# Side-chain replacements in an antibody Fv against an Arthrobacter metalloprotease

The target was a metalloprotease from Arthrobacter, possibly a single domain of it.

Target sequence: MKLIIFRGGGFAGMVARTELDAKSLPRDDAKTFASEIARANLRDEPPPVPEKSWPDAQHYELCLEESGPTLNVRYSEESLPEDVRLLMAWVDGRPERVESIGP

Starting Fv, numbered sequentially along each chain: VH: EVQLVQSGAEVKKPGESLKISCKGSGYTNTNYFVGWVRQMPGKGLEWMGIIFLGLGLARYSPSFQGQVTISADKSITTAYLQWSSLKASDTAMYYCARGSSESGEGFAYWGQGTLVTVSS VL: DIVMTQTPLSSPVTLGQPASISCRSSQSLVNSNGNNVLSWLQQRPGQPPRLLIYKASDRASGVPDRFSGSGAGTDFTLKISRVEAEDVGVYYCMQSLQLPVTFGGGTKVEIK

Structure prediction before any mutation:
């Protein structure tokens, strides 16, 4: 189970990338990670309509990699659900995360 | 209203260190890039680099890579520009600027500038 | 790197007359959404730069309608329909399509 979060204001084609792999976590934290992902309802919510303005507009994209097909979900700043915001905040607090900026 | 407030003017000698700041107000979201721009006396604008405030990760212009450090403290919405050893050629006006999240406006918001004077 | 070439270097203008500033990029500034990622900045004497125009033709908030931008791809123009005393300063084009961000060399507008 791996979550990738893309963030960016569309400046110069640049996005910020945060990646967390459950394999990098202590066992109890990996359980919490799975619970936070489940609570975010990434699979059960209708995907937002894609916009061609990304990366020119402020977006959040979450890419969930599991044993099945990769799940990709996009949100605007205004459409970001609270439980998705909490998931991202939890991931952002983890020292095991990998962060980068790029195209 | 978004505002960027920079630290005050500096008079330094060659070899001294310096850290100048750019504090944002009117927003709390840290999902923005803040850029640093140099203007040497009587010259045009030069892009030095950017930082994503929320991650503290920077990209540099090739001309400034290794010459300066760009950093951030997201808890106070502040970006920094830092020299470990100033040169007389670092005498310039330094601006911070922030892009808008909504329109692709490039650098929509500018700080007032910080004058750095380096002389023996 | 995208090179930005700006002409003229200096534009002395009689008050109330038009001014026109050209900017040419070394490659297309069109992004994947079809937008031209070209900005115009104004720097009045002793002041920081100010955003005037973005996306080649859109005026920033609070910018008078005597400022207009046009062009696409690699050729862009800033026009001031009737120059006022407060318009004195240096004007820069800027691309933020990709890093490194690059600026034109500037055009000084002054009253003759």

All structures and effects described here were predicted, and none came from measurement.

## Heavy-chain S101L and light-chain S96L

Leucine replaced heavy-chain S101, whose backbone hydrogen-bonded to target Q58, and light-chain S96, which touched target F11. The pair was expected to weaken binding and was discarded. The Fv docked differently, with heavy-chain L101 against target V15 and light-chain L96 against target I101. The original arrangement may have lacked room for the added bulk.

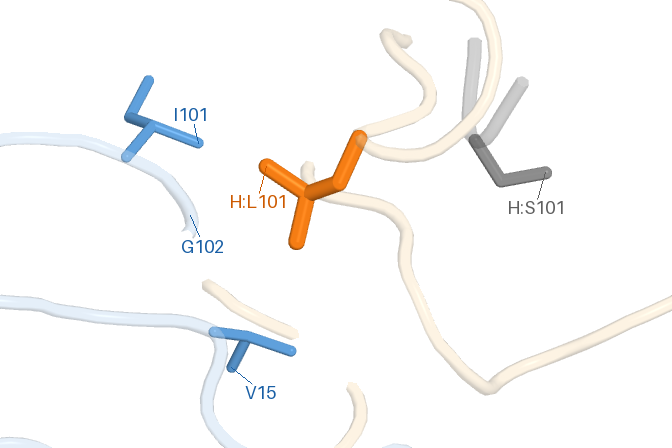
Heavy-chain S101L is shown with the old binder laid onto the new pose, the old side chain gray, the new one orange, and target V15, I101 and G102 blue. Each close-up shows one of several predicted models, with close polar atoms joined by dashes; the text follows the consensus of the predictions, so the two can differ.

## Heavy-chain R59I

Isoleucine replaced heavy-chain R59, which lay against target I101 and hydrogen-bonded to its backbone. Predicted potency was about the same, and the working design retained arginine. Isoleucine kept the packing without the bond, suggesting that the bond contributed little.

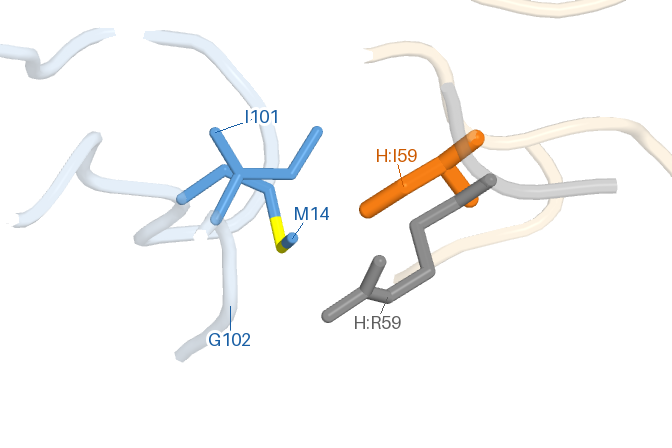
Heavy-chain R59I is shown with target M14, I101 and G102.

## Light-chain N31R

Light-chain N31, hydrogen-bonded to target D56, became arginine. The variant was predicted to outbind the working design and took its place. Arginine lay along target P55 and D56 and formed a salt bridge with the aspartate, while light-chain N33 gained a bond to the backbone of target W54. Pairing opposite charges probably supplied the advantage.

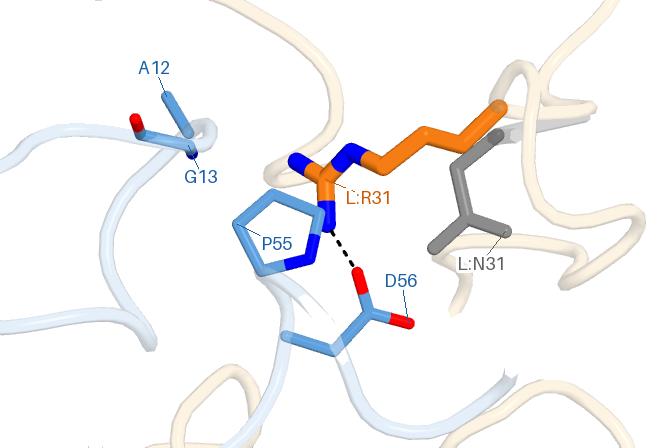
Light-chain N31R is shown with target P55 and D56.

## Heavy-chain F52Y and E102R

Tyrosine replaced heavy-chain F52, which contacted target R7 and A16, and arginine replaced heavy-chain E102, which grazed target A57. The modelled grip loosened, and neither was kept. Tyrosine had the same partners and arginine stayed peripheral, so the contacts did not explain the decline.

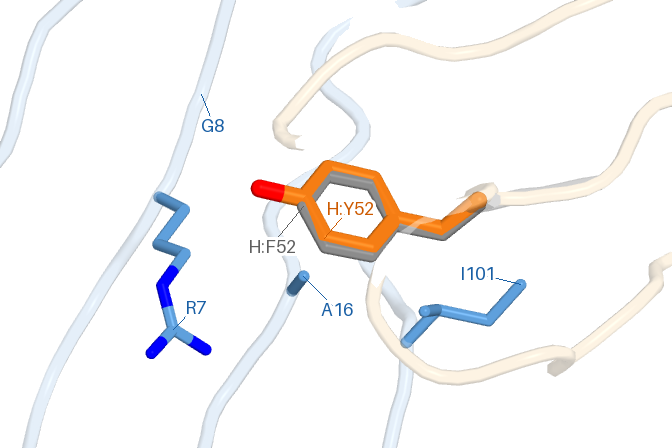
Heavy-chain F52Y is shown with target R7 and A16.

## Heavy-chain F33W

Heavy-chain F33, nestled among target F11, M14, V15 and I101, became tryptophan. Binding was expected to be essentially unchanged, and phenylalanine stayed. The indole kept those partners and hydrogen-bonded to the backbone of target G9, while heavy-chain I50 lost target M14. The site apparently tolerated a larger ring without rewarding it.

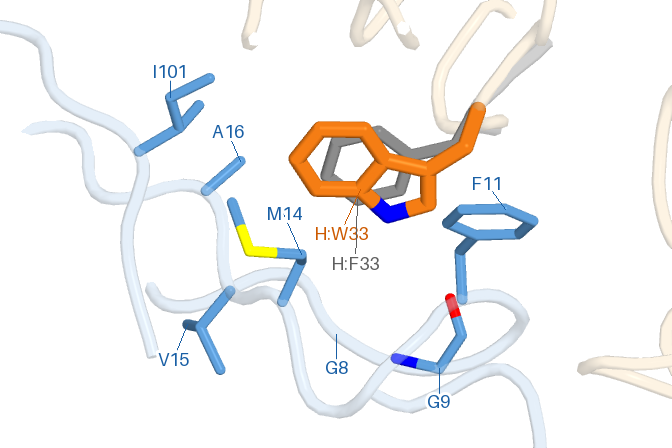
Heavy-chain F33W is shown with target G9, F11, M14, V15 and I101.

## Heavy-chain N31I

Isoleucine replaced heavy-chain N31, which touched target R7 and Y60 and hydrogen-bonded to R7 and Q58. This rendered the binder far less potent in prediction, and it was dropped. The bond to target R7 and the contact with Y60 vanished, as did the bond from heavy-chain N29 to target E77. This polar patch probably needed the amide group.

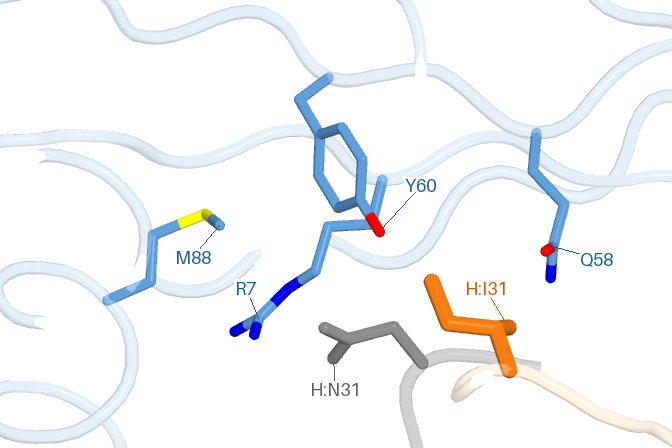
Heavy-chain N31I is shown with target R7, Q58 and Y60.

## Heavy-chain L55F

Heavy-chain L55, resting against target E99, became phenylalanine. The variant was computed to outbind the working design and was carried forward. The ring reached target A16, R17 and S100 as well as E99, its broad face probably covering these strands better than leucine had.

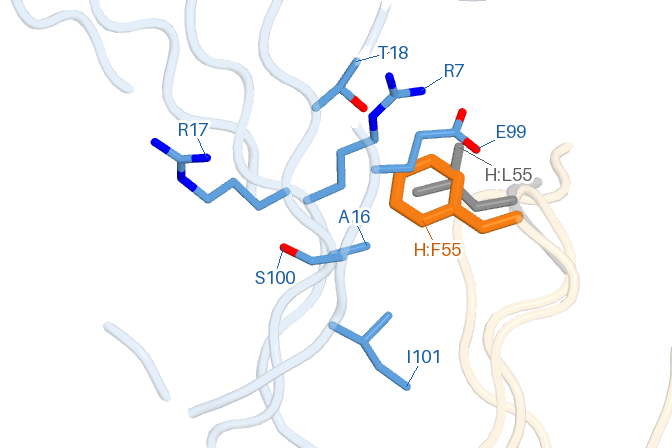
Heavy-chain L55F is shown with target A16, R17, E99 and S100.

## Heavy-chain F33E

Glutamate replaced heavy-chain F33 amid target F11, M14, V15 and I101. The predicted grip loosened greatly, and the replacement was rejected. Glutamate touched only target G10 and F11, and heavy-chain N29 and N31 lost hydrogen bonds. Trading a ring for a charge in hydrophobic surroundings was the likely cost.

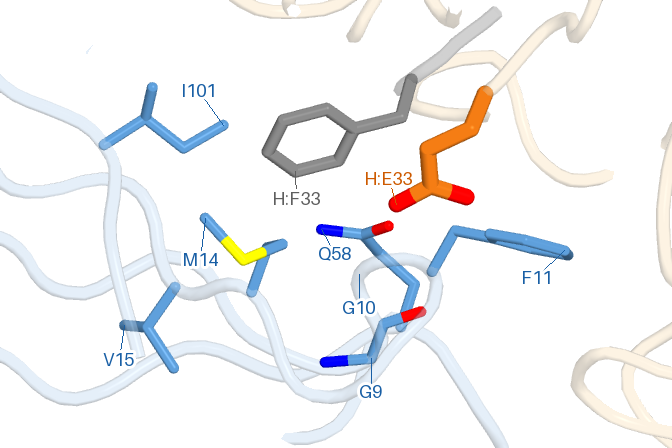
Heavy-chain F33E is shown with target G10, F11, M14 and I101.

## Heavy-chain S101G and E105R

Glycine replaced heavy-chain S101, by then only skimming target A57, Q58, E77 and E78, and arginine replaced heavy-chain E105, which grazed target G10. The pair was expected to strengthen binding and entered the working design.

Both new residues stayed peripheral, but the Fv shifted. Heavy-chain Y32 bonded to the backbone of target D56, heavy-chain F33 reached target G10, and heavy-chain N31 switched its bond from target R7 to Y60. Glycine may have let the loop settle, or the charge reversal may have eased repulsion near target D56; neither effect was isolated.

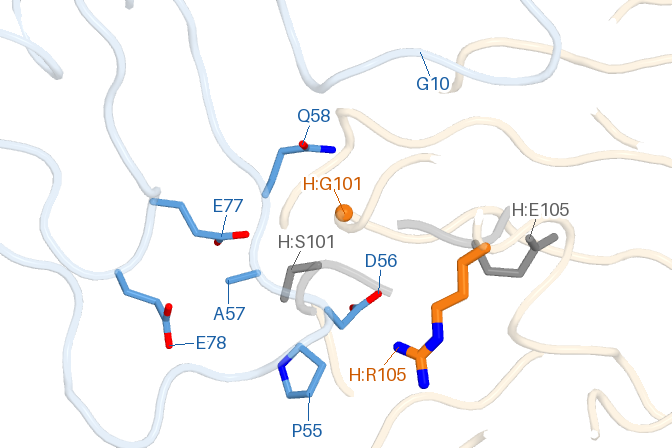
Heavy-chain S101G and E105R are shown with target G10, P55, D56 and Q58.

## Heavy-chain G101R and R105F

Heavy-chain G101, at the fringe of target D56 through H59, became arginine, and heavy-chain R105, brushing target P55, became phenylalanine. Predicted potency fell, and both were dropped. The new arginine formed a salt bridge with target E78 and the ring met target D56, but heavy-chain Y32 lost its bond and heavy-chain F33 lost target F11. These losses may have outweighed the gains.

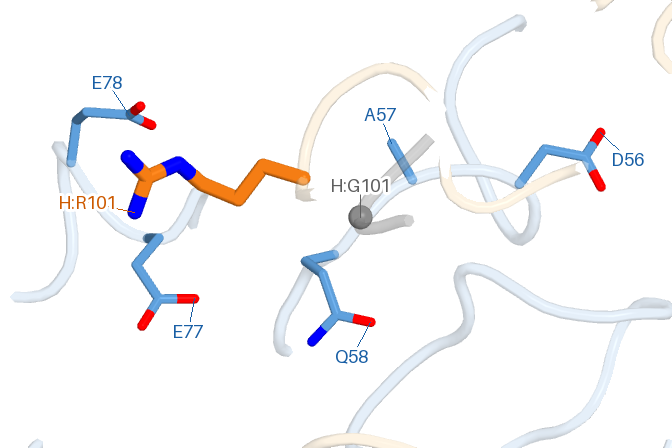
Heavy-chain G101R is shown with target Q58, E77 and E78.

## Light-chain S96Y

Light-chain S96, now sharing a backbone hydrogen bond with target A12, became tyrosine. The variant was predicted to underperform the working design and was set aside. That bond survived, but light-chain L99 lost its own bond to target A12, suggesting that the ring disturbed the fit between the loops.

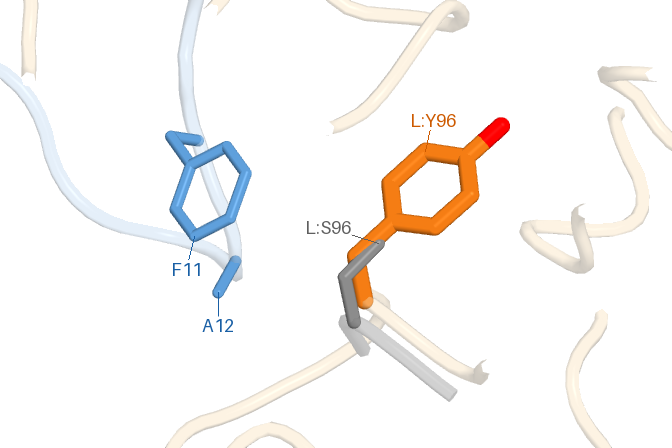
Light-chain S96Y is shown with target F11 and A12.

## Heavy-chain F33L and I50Y

Leucine replaced heavy-chain F33, which contacted target G10, F11, M14 and I101, and tyrosine replaced heavy-chain I50, another neighbour of target F11. The computed grip loosened greatly, and neither was kept. The complex could not be modelled reliably, so disrupted packing around target F11 remained a conjecture.

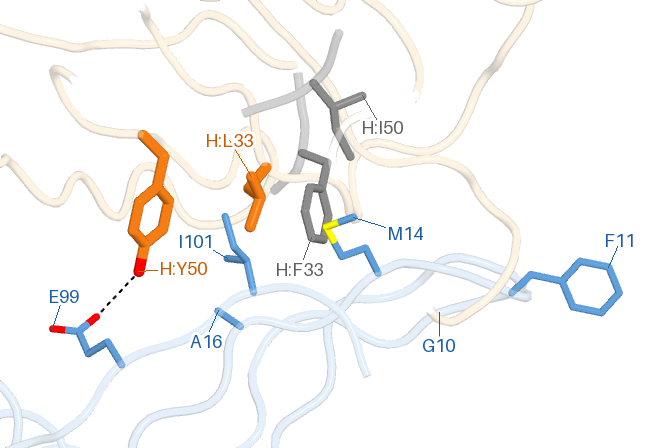
Heavy-chain F33L and I50Y are shown with target F11, M14 and I101.

## Heavy-chain L57Y and G106L

Heavy-chain L57, against target S100 and I101, became tyrosine, and heavy-chain G106, just within reach of target F11, became leucine. The pair was expected to weaken binding sharply and was discarded. Tyrosine added target E99 and leucine pressed against target F11, but heavy-chain F33, F52 and F55 each lost a partner. Either larger residue might have displaced these rings.

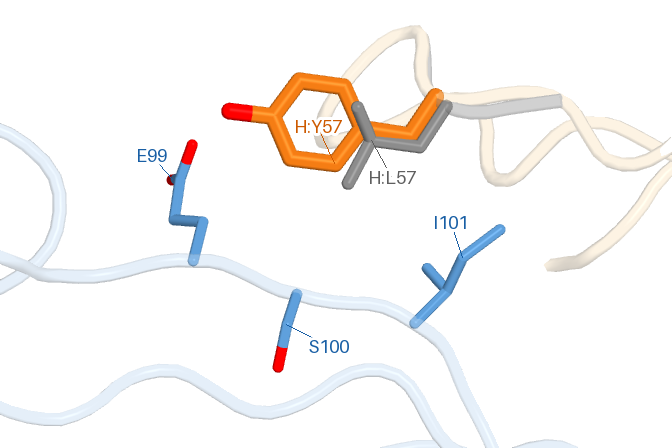
Heavy-chain L57Y is shown with target E99, S100 and I101.

## Light-chain S96F

Phenylalanine replaced light-chain S96, the backbone partner of target A12. This rendered the modelled binder less potent, and serine stayed. The backbone bond persisted, but the Fv shifted, heavy-chain N31 and Y32 lost hydrogen bonds, and heavy-chain K74 approached the likewise positive target R97. As with tyrosine, bulk seemed poorly accommodated.

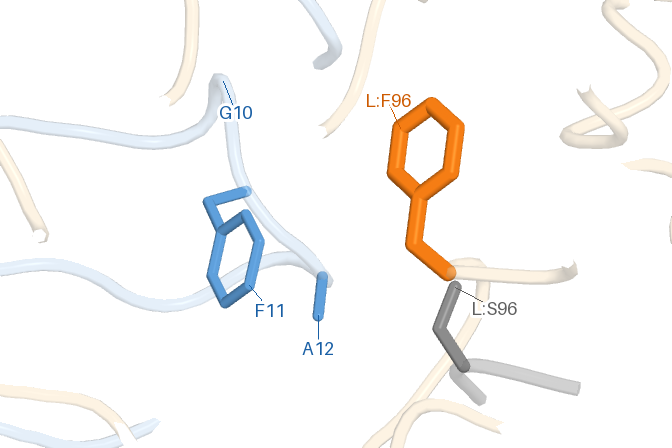
Light-chain S96F is shown with target G10, F11 and A12.

## Heavy-chain S103T

Heavy-chain S103, lying against target G9, became threonine. The variant roughly matched the working design in predicted binding and was not adopted. Threonine only brushed target G9 and G10, suggesting that close contact here mattered little.

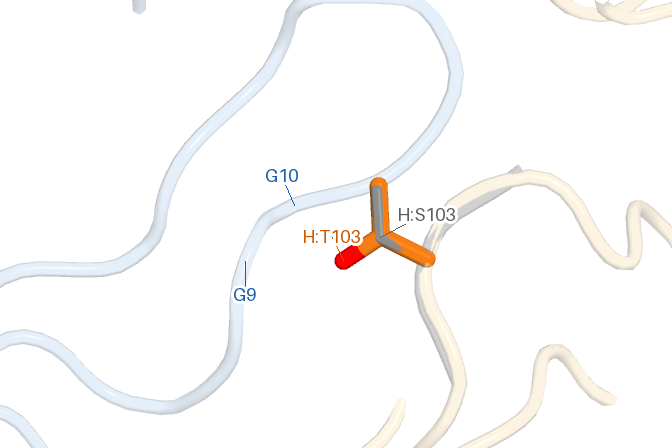
Heavy-chain S103T is shown with target G9 and G10.

## Heavy-chain F52W and Y109W

Tryptophan replaced both heavy-chain F52, against target R7, A16 and I101, and heavy-chain Y109, against target D56. The predicted grip loosened, and the pair was dropped. Both positions kept their partners, but heavy-chain F33 lost target G10 and F11, and heavy-chain N29 lost its bond to target Y60. The larger rings perhaps unsettled the surrounding interface.

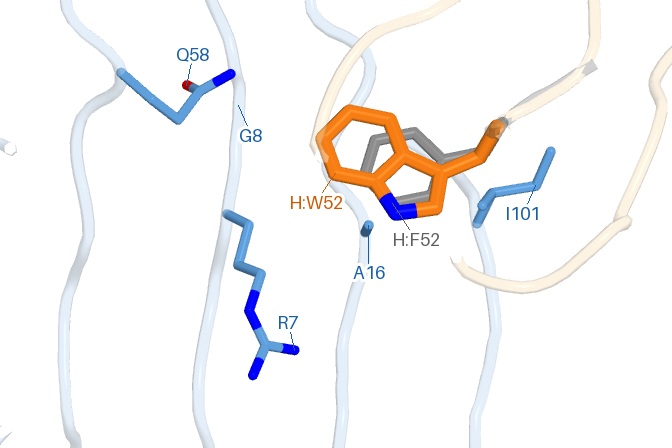
Heavy-chain F52W is shown with target R7, A16 and I101.

## Heavy-chain F52V

Heavy-chain F52, spanning target R7, A16 and I101, became valine. This was expected to weaken binding and was not retained. Of those target residues, valine reached only I101 and was probably too short to bridge the strands.

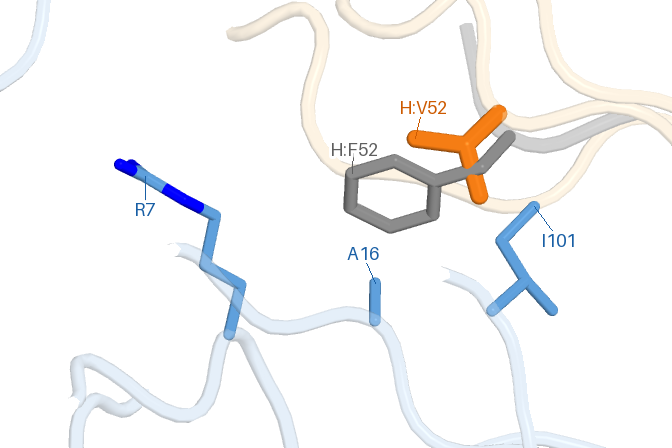
Heavy-chain F52V is shown with target R7, A16 and I101.

## Heavy-chain G99N and G101D

Asparagine replaced heavy-chain G99, which grazed target F11 and D56, and aspartate replaced heavy-chain G101, beside target D56 through H59. The pair rendered the binder less potent in prediction and was rejected. Asparagine met target G10 and F11, while aspartate made a backbone bond with target Q58 but sat near target E78. The Fv shifted, and heavy-chain Y32 lost its bond. Charge repulsion or lost glycine flexibility could have been responsible.

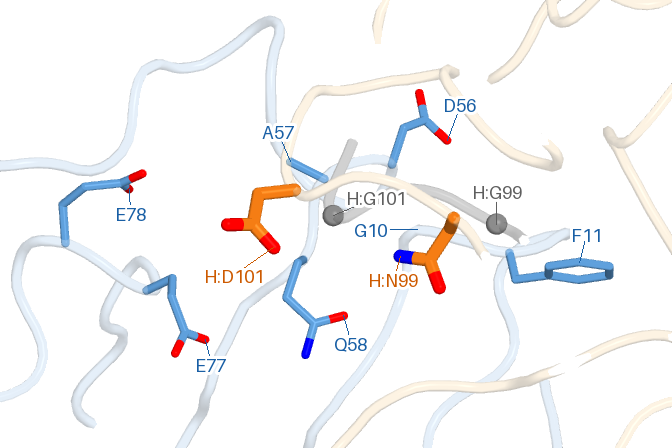
Heavy-chain G99N and G101D are shown with target G10, F11, Q58 and E78.

## Light-chain N31R with heavy-chain L55F, S101G and E105R

The best design overall carried these four replacements and was predicted to bind far better than the starting Fv.

Final sequence: VH: EVQLVQSGAEVKKPGESLKISCKGSGYTNTNYFVGWVRQMPGKGLEWMGIIFLGFGLARYSPSFQGQVTISADKSITTAYLQWSSLKASDTAMYYCARGSGESGRGFAYWGQGTLVTVSS VL: DIVMTQTPLSSPVTLGQPASISCRSSQSLVRSNGNNVLSWLQQRPGQPPRLLIYKASDRASGVPDRFSGSGAGTDFTLKISRVEAEDVGVYYCMQSLQLPVTFGGGTKVEIK

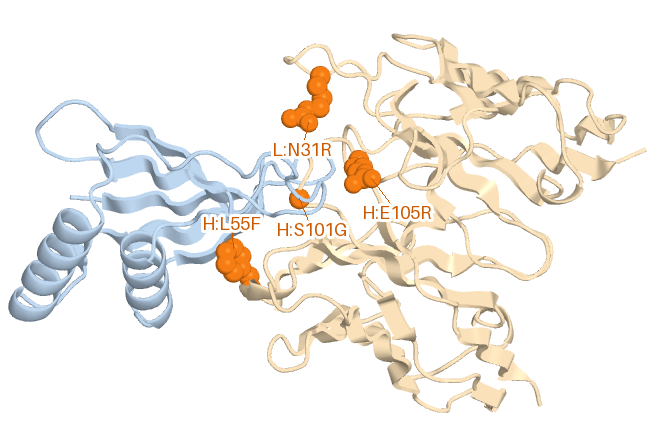
The whole final complex is shown with the target pale blue, the binder pale orange, and side chains that differ from the start as orange spheres.

The predictions favored hydrophobic cover over target F11, M14, A16 and I101. Aromatic rings suited heavy-chain positions 33, 52 and 55, with phenylalanine serving at each and tryptophan tolerated at 33. Heavy-chain I50, L57 and F107 and light-chain L99 and V101 completed this surface.

Polar partners were favored around target D56, Q58, Y60 and E77, including heavy-chain N29, N31 and Y32. Positive charge appeared to suit target D56. Light-chain R31 paired with it when introduced, although heavy-chain R98 held that role in the final model.

The predictions also favored small residues at light-chain 96 and, on the evidence of paired replacements only, at heavy-chain 99, 101 and 106. They disfavored an acid at heavy-chain 33, a hydrophobic replacement for heavy-chain N31, and a short side chain at heavy-chain 52. Added bulk was generally unhelpful when it won new contacts at the expense of the established aromatic packing and hydrogen bonds.